Mutating an antibody against a DUF1667 protein

The target is a DUF1667 domain-containing protein from Eubacteriales, and the sequence shown may be just one domain of it.

Target sequence: MKKEMVCISCPMGCHLTVEGEGDNWTVTGNNCKNGERYGIQEMTDPRRILPTTVVIKGAMISRLPVKTAQEIPKGKLFDAMDALSKVVVNAPVKVGDVVLKDVCGTGIDVIATKTMPAV

Starting antibody Fv: VH: QVQLQESGPGLVKPSETLSVTCTVSGGSIKKYPLLLGWIRQPPGKGLEWIGSILYGGSSHYNPSLKSRVTISVDTSKNQFSLKLSSVTAADTAVYYCARMYEYFGPYGDEPSTEVDYHWGQGTLVTVSS VL: DIQMTQSPSTLSASVGDSVTITCRASQSIFSFLAWYQQKPGKAPKLLIYKASTLHSGVPSRFSGSGSGTEFTLTISSLQPDDFATYYCQQQFSYPDTFGQGTKLEIK

Predicted structure:
């Protein structure tokens, strides 16, 4: 397996090439040791913050912006989207309120990113 | 909770090979991007990095020791080991193992969401003629 | 190799004081610097990583700042438990290197 990516582990933004499989990875293009760590991390345990919306009732608009409180495994993004598609919350809601606890068994909550008063 | 414990002979003769094993409990050494490292401290002196291995990646050694040092990993025993050949009295030190993990988030200036830095208690190895 | 220079080598202070320890790198390490506390007969304990991020369980009177080549550890309102030796470590490039240490002594 081989991928090219931009390193985010320092301001240099190195262009990395990461190649390997199983327990044996080679990273090139990094100017610091954290580039090797980042490159292997993204091949073996990629995680992402999932921003999306859920249904809200009793507010001026019908969709509440939300995000996962932390990164979740990339392989769980579609399952998390599916779970959140079934969530309905009621206004009022404040930034940081938990709208879904422990999404897809990740141990990570989904939280509101906008305050929405009741109307 | 992760704990590290060094073990090995406390006394080594000059010209022989120093060997120390680190046993990890409460956490795996088979984890990306985990650094497994060795650091030493001569009595009354500062810290000196010996080397490290990135699980699944590369090994690196202090250039001052490079020809004499080997770090190895035994995932089946959850252990990693240091060998330092051709020792002299200058190699007398407390030897520390370390397990260092940090998950790099999508924005490099944000705090890491998962950070584990653990050191062993250290073991004194004396090289005596 | 990146040389790490700590100052001062020894620092005397009283409980309740605020102290600052400086670490200088021979070239830019961006923010890839850790601070450790070490007490006699004990392993080093991580205080701060990425120059300014407080490790879990470390009291908020510890703070770190800096980037590039100049870094500081500040301990506000010193407690008796804070009298120890402090080390910086650059984590940017191999080989990892430590500062020579700063011994913080009670005045």

The site centers on a helix running from Asn34 to Thr44, with neighboring loops and strands around Ser9, Asp23, Lys33, Arg47 and Glu71. Antibody residues are marked HC (heavy chain) or LC (light chain), and unmarked residues belong to the target. Numbering is sequential along each chain.

All structures and binding changes here are computed, not measured in the lab. Each mutant is built on and compared with the parent, the best design up to that point.

Q: In CDR-H1, HC Tyr32 hydrogen-bonds to Asp23 and the Gly22 backbone and rests against Ile40 and Thr44. What does HC Y32F do?

A: It is predicted to leave binding about the same. The phenylalanine loses the hydrogen bonds but touches Asp23, Ile40 and Thr44, suggesting that the hydroxyl adds little. The parent stays.

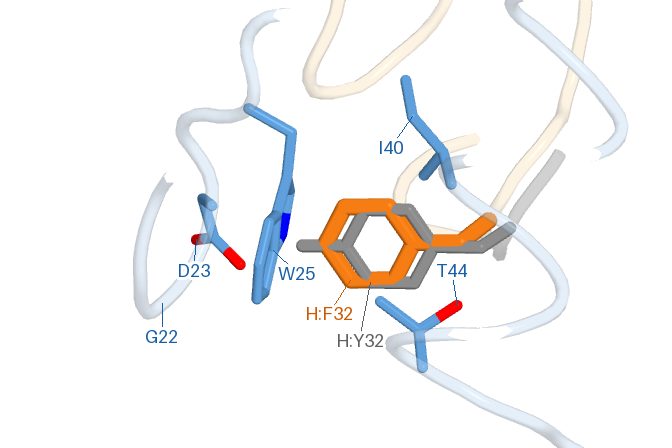
HC Y32F near Gly22, Asp23, Ile40 and Thr44, with the old side chain gray, the new one orange and target residues blue. Only one of the repeated predictions is pictured each time, with dashes for its possible hydrogen bonds; a bond that most other predictions lack is treated as absent in the text.

Q: HC aside, LC Tyr94 in CDR-L3 lies against Lys33. How does LC Y94Q fare?

A: Predicted binding hardly moves, and the mutation is dropped. Glutamine also lies against Lys33, so the ring seems dispensable.

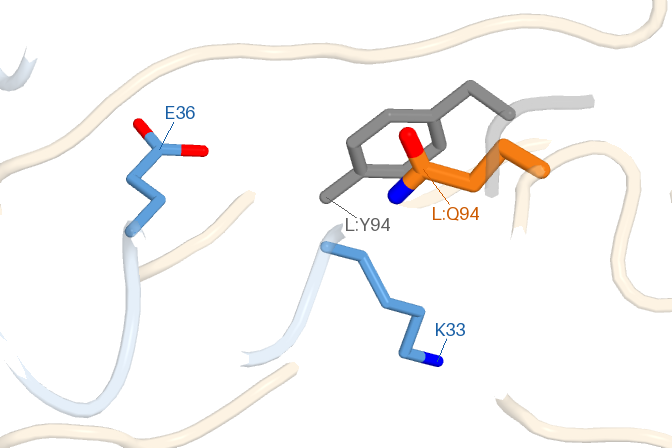
LC Y94Q with Lys33 and Glu36.

Q: HC Phe104 in CDR-H3 sits among Ser9, Asn34, Arg37, Tyr38 and Gln41, and its backbone hydrogen-bonds to Gln41. What comes of HC F104L?

A: This is predicted to strengthen binding, and the mutant becomes the parent. Leucine keeps Asn34, Arg37, Tyr38 and the backbone bond, while the HC Gly105 backbone gains a hydrogen bond to Ser9. The smaller side chain probably still fills the hollow while letting the loop settle.

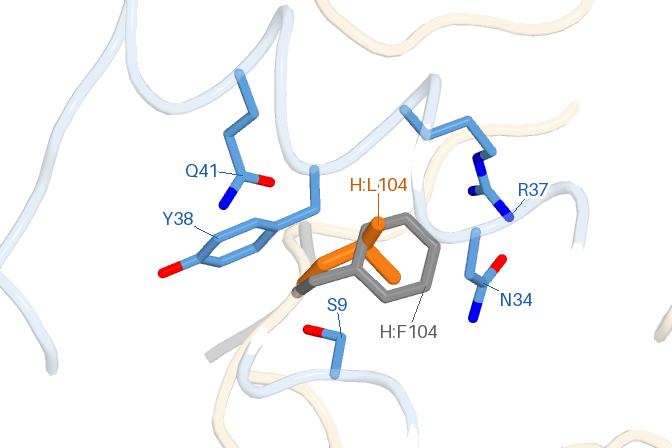
HC F104L among Ser9, Asn34, Arg37, Tyr38 and Gln41.

Q: HC Tyr103 leans on Gln41 and Arg47 and hydrogen-bonds to the backbones of Asp45 and Arg47. What about HC Y103D?

A: It is predicted to weaken binding greatly and is discarded. Aspartate makes no lasting contact, and the salt bridge from HC Glu114 to Arg47 disappears too. It is probably too short to replace tyrosine, and nearby Glu42, Asp45 and Glu71 may repel it.

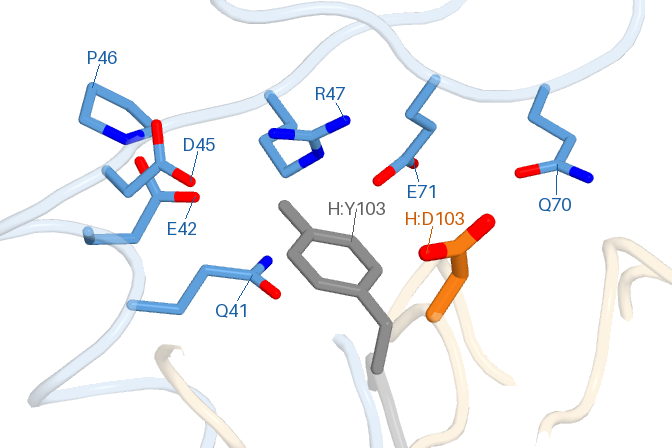
HC Y103D with Gln41, Glu42, Asp45, Arg47 and Glu71.

Q: HC Leu35 in CDR-H1 touches Arg37. What is the effect of HC L35E?

A: No real change in binding is predicted, so the parent stands. Glutamate forms a salt bridge with Lys33, and hydrogen bonds appear elsewhere, but HC Tyr55 loses packing with Asp23 and LC Phe32 with Asn34. Gains and losses may cancel.

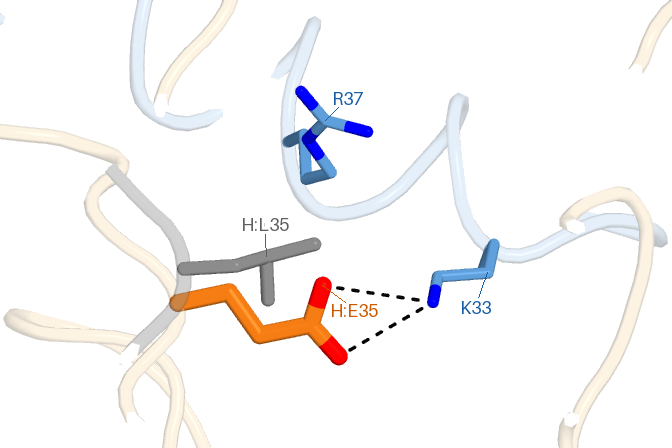
HC L35E with Lys33 and Arg37.

Q: HC Thr113 in CDR-H3 touches Gln70 and hydrogen-bonds to Glu71. How does HC T113Y compare?

A: Binding is predicted to hold level, and the mutation is set aside. Tyrosine hydrogen-bonds to Arg47 instead and meets Gln70 and Ile108, apparently an even trade.

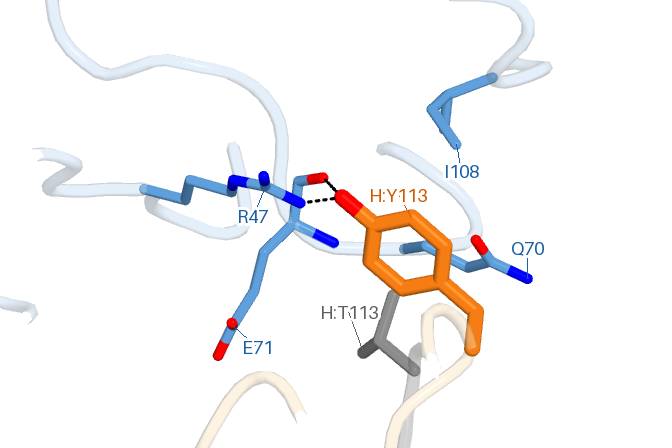
HC T113Y with Arg47, Gln70, Glu71 and Ile108.

Q: HC Leu35 touches Arg37, HC Glu102 grazes Arg37 and Gln41, and HC Glu114 pairs with Arg47. What happens with HC L35H/E102I/E114Y?

A: The combination is predicted to weaken binding and is not kept. Histidine only brushes Lys33, isoleucine only brushes Arg37, and tyrosine finds no stable partner. HC Leu104 also loses Arg37, Tyr38 and its bond to Gln41. Removing acids near arginines may unsettle CDR-H3, though no single mutation can be blamed.

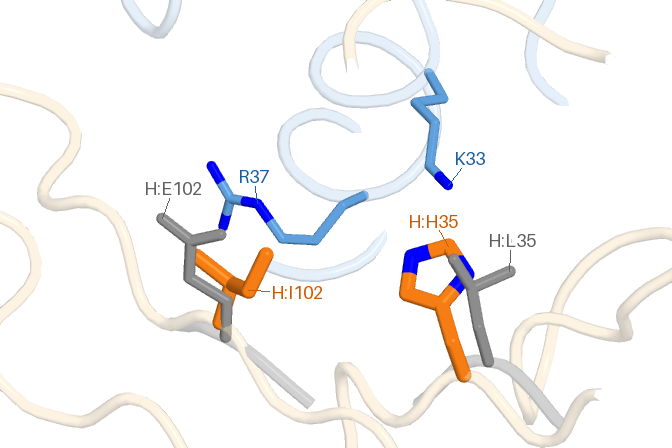
HC L35H/E102I with Lys33 and Arg37.

Q: LC Phe32 in CDR-L1 rests on Asn34. What does LC F32Y change?

A: The prediction is essentially unchanged binding, leaving the parent in place. Tyrosine hydrogen-bonds to the Ser9 backbone in place of the Asn34 contact, perhaps gaining no more than it gives up.

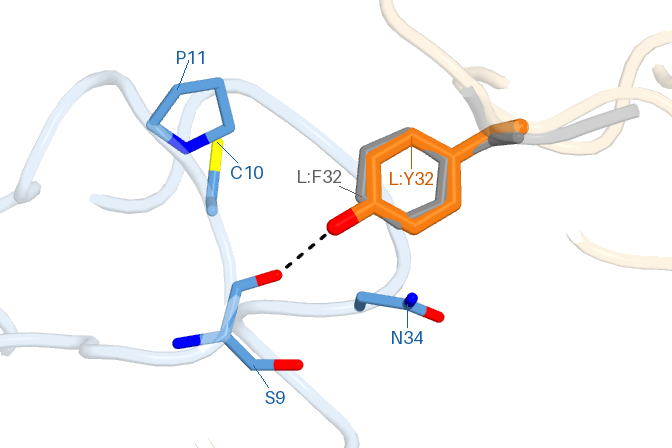
LC F32Y with Ser9, Cys10, Pro11 and Asn34.

Q: HC Lys30 in CDR-H1 just reaches Asp23. Where does HC K30L lead?

A: It makes little predicted difference to binding and is left behind. Leucine has no consistent contact, and HC Tyr32 and HC Tyr55 lose their hydrogen bonds to Asp23, which therefore seem to matter little.

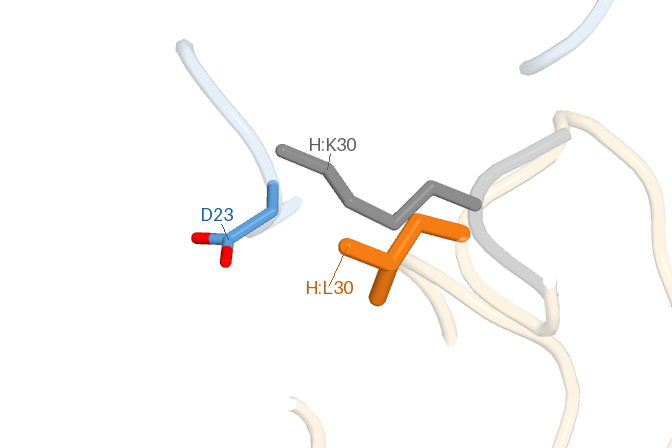
HC K30L with Asp23.

Q: HC Tyr32 contacts Gly22, Asp23, Ile40 and Thr44, HC Pro111 in CDR-H3 has no regular partner, and HC Thr113 meets Gln70 and Glu71. What does HC Y32L/P111E/T113Y do?

A: Together these are predicted to strengthen binding, and all pass into the new parent. Leucine fits against Asp23, Ile40 and Thr44. Glutamate lies along Ile49 and forms a salt bridge with Lys67, while tyrosine covers Ile49 and Glu71. Extending the interface to Ile49 and Lys67 is a plausible cause, but HC T113Y alone is neutral and the other mutations are not tested singly.

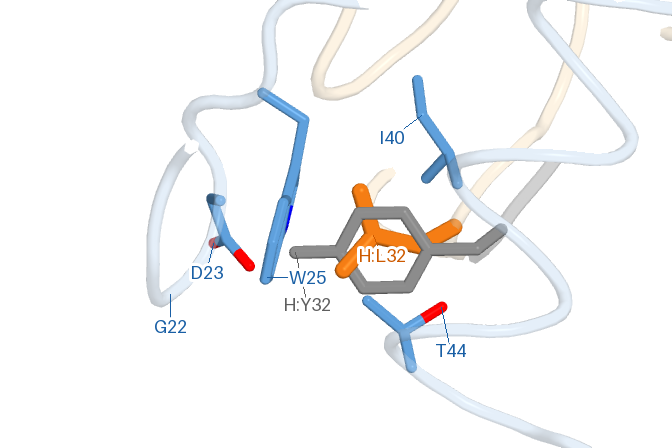
HC Y32L with Gly22, Asp23, Ile40 and Thr44.

Q: HC Leu32 touches Asp23, Ile40 and Thr44. HC Tyr103 now meets Gln41, Arg47 and Glu71 and hydrogen-bonds to Glu42 and the Asp45 and Arg47 backbones. LC Phe92 in CDR-L3 touches Met12 and Cys32 and shares a backbone bond with Lys33. What follows from HC L32I/Y103M with LC F92H?

A: Binding is predicted to weaken sharply, so the parent is retained. Isoleucine keeps only Thr44, methionine keeps Gln41 and Arg47 without the hydrogen bonds, and histidine loses Met12. HC Glu111 also leaves Ile49 and Lys67. Losing HC Tyr103 is a likely factor, given HC Y103D, but the effects cannot be separated.

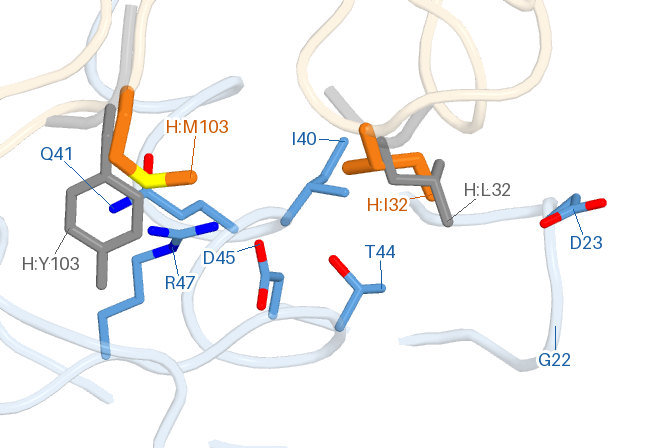
HC L32I/Y103M with Asp23, Ile40, Gln41, Thr44, Asp45 and Arg47.

Q: HC Leu32 and LC Phe92 make those same contacts, and LC Asp96 in CDR-L3 forms a salt bridge with Lys33. How does HC L32T with LC F92Y/D96L fare?

A: This mutant is predicted to weaken binding by a wide margin and is rejected. Threonine hydrogen-bonds to Thr44 but gives up Asp23 and Ile40, tyrosine loses Met12, and leucine touches Lys33 without pairing with its charge. Lost nonpolar contact and the lost salt bridge could both contribute.

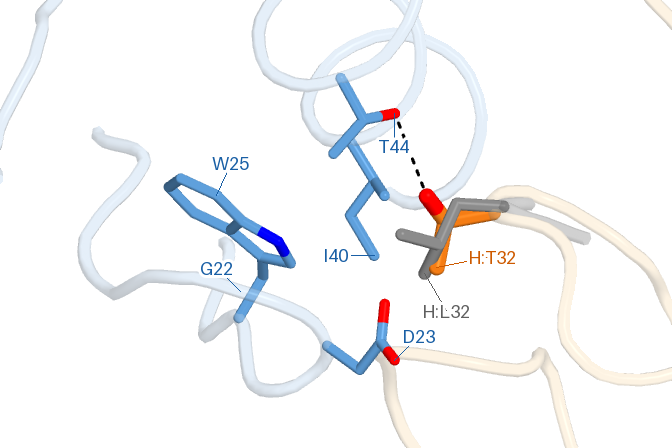
HC L32T with Asp23, Ile40 and Thr44.

Q: HC Leu104 nestles against Asn34, Arg37 and Tyr38, with its backbone bonded to Gln41. What about HC L104V?

A: Valine is predicted to weaken binding, so leucine stays. It touches Ser9 and Tyr38 and keeps the Gln41 bond, but misses Asn34 and Arg37. HC Gly105 loses Ser9, and HC Glu111 loses Ile49 and Lys67. The hollow seems to suit an intermediate size, with phenylalanine too bulky and valine too short.

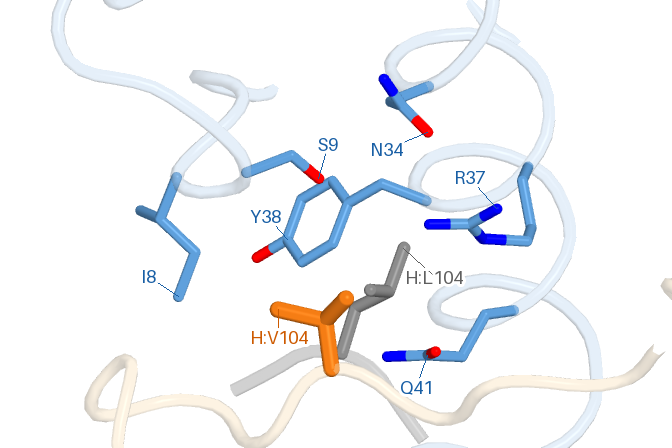
HC L104V among Ser9, Asn34, Arg37, Tyr38 and Gln41.

Q: In CDR-H3, HC Pro106 touches Ile8 and HC Ser112 skims Ile49, Gln70 and Glu71, while LC Phe32 lies on Cys10 and Asn34. What results from HC P106L/S112Y with LC F32T?

A: The set is predicted to weaken binding and goes no further. Leucine keeps Ile8 and tyrosine presses against Ile49, Gln70 and Glu71, but threonine scarcely reaches Asn34. HC Glu111 loses Ile49 and Lys67, perhaps crowded out by the neighboring ring, though any of the mutations could be responsible.

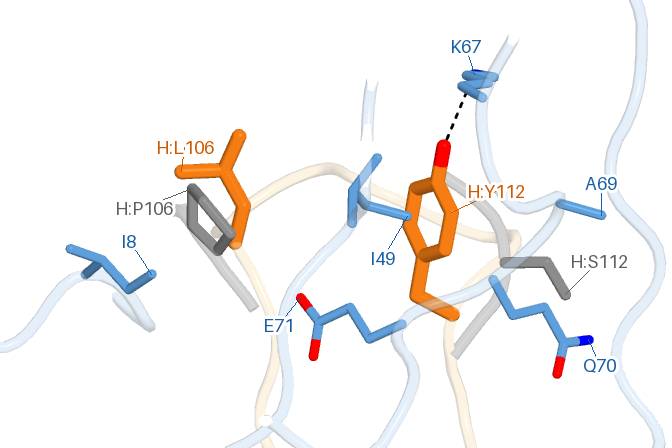
HC P106L/S112Y with Ile8, Ile49, Lys67, Gln70 and Glu71.

Q: LC Tyr94 still lies against Lys33. What does LC Y94D do?

A: It is predicted to strengthen binding and gives the new parent. Aspartate forms a salt bridge with Lys33, and HC His60 gains a hydrogen bond to Glu36, although HC Tyr103 loses its bond to Asp45. Since uncharged glutamine makes no difference in an earlier parent, the negative charge is the likely reason.

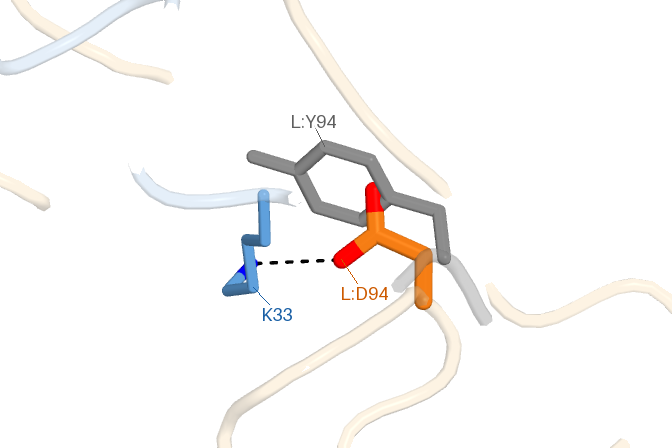
LC Y94D with Lys33.

Q: LC Asp96 lies against Lys33 and pairs with its charge. What is the effect of LC D96E?

A: Predicted binding stays much as it is, and aspartate is retained. Glutamate makes the same contacts, suggesting that the flexible lysine accommodates either length.

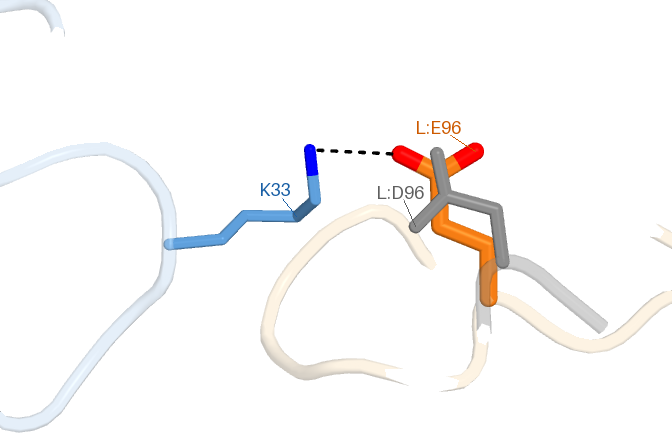
LC D96E with Lys33.

Q: The backbone of HC Gly105 hydrogen-bonds to Ser9. How does HC G105F fare?

A: It is predicted to weaken binding severely and is not adopted. Phenylalanine reaches Glu71, but the Ser9 bond is gone, and HC Tyr103 loses Glu71 and its hydrogen bonds to Gln41 and Glu42. The loop probably needs glycine's small size or backbone freedom here.

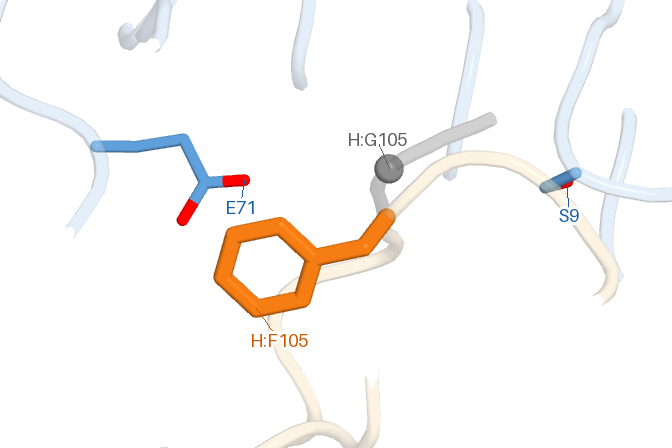
HC G105F with Ser9 and Glu71.

The best design carries HC Y32L/F104L/P111E/T113Y and LC Y94D. It is predicted to bind much more strongly than the starting antibody, with a confidently modelled interface.

Final antibody Fv: VH: QVQLQESGPGLVKPSETLSVTCTVSGGSIKKLPLLLGWIRQPPGKGLEWIGSILYGGSSHYNPSLKSRVTISVDTSKNQFSLKLSSVTAADTAVYYCARMYEYLGPYGDEESYEVDYHWGQGTLVTVSS VL: DIQMTQSPSTLSASVGDSVTITCRASQSIFSFLAWYQQKPGKAPKLLIYKASTLHSGVPSRFSGSGSGTEFTLTISSLQPDDFATYYCQQQFSDPDTFGQGTKLEIK

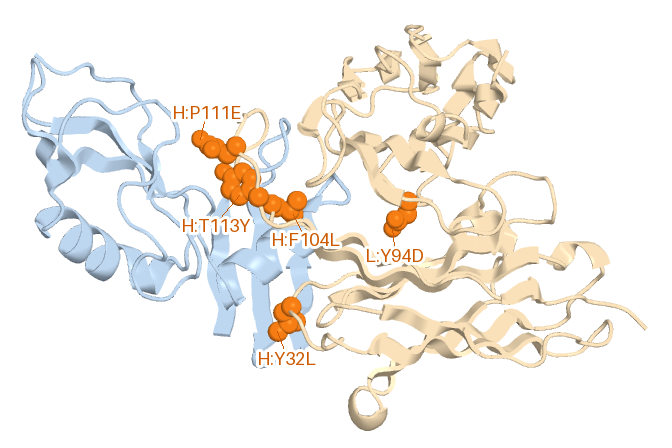
The final complex, with the target pale blue, the antibody pale orange and side chains that differ from the start as orange spheres.

Against this target, the predictions favor a closely fitted CDR-H3: tyrosine at HC 103 for packing and hydrogen bonds between Gln41 and Arg47, leucine at HC 104 against the helix, and glycine at HC 105 beside Ser9. They also favor acids facing the target's basic residues, with LC 94 and LC 96 at Lys33 and, on evidence from combined mutations, HC 111 at Lys67 and HC 114 at Arg47. Leucine or an aromatic ring at HC 32 covers Ile40 and Thr44, and phenylalanine at LC 92 covers Met12 and Cys32.

The predictions argue against aspartate at HC 103, valine at HC 104 and bulk at HC 105. Isoleucine or threonine at HC 32 and removal of the LC 96 acid are suspect, though seen only in combinations. A new hydrogen bond or salt bridge appears to offer little when it displaces contacts already in place.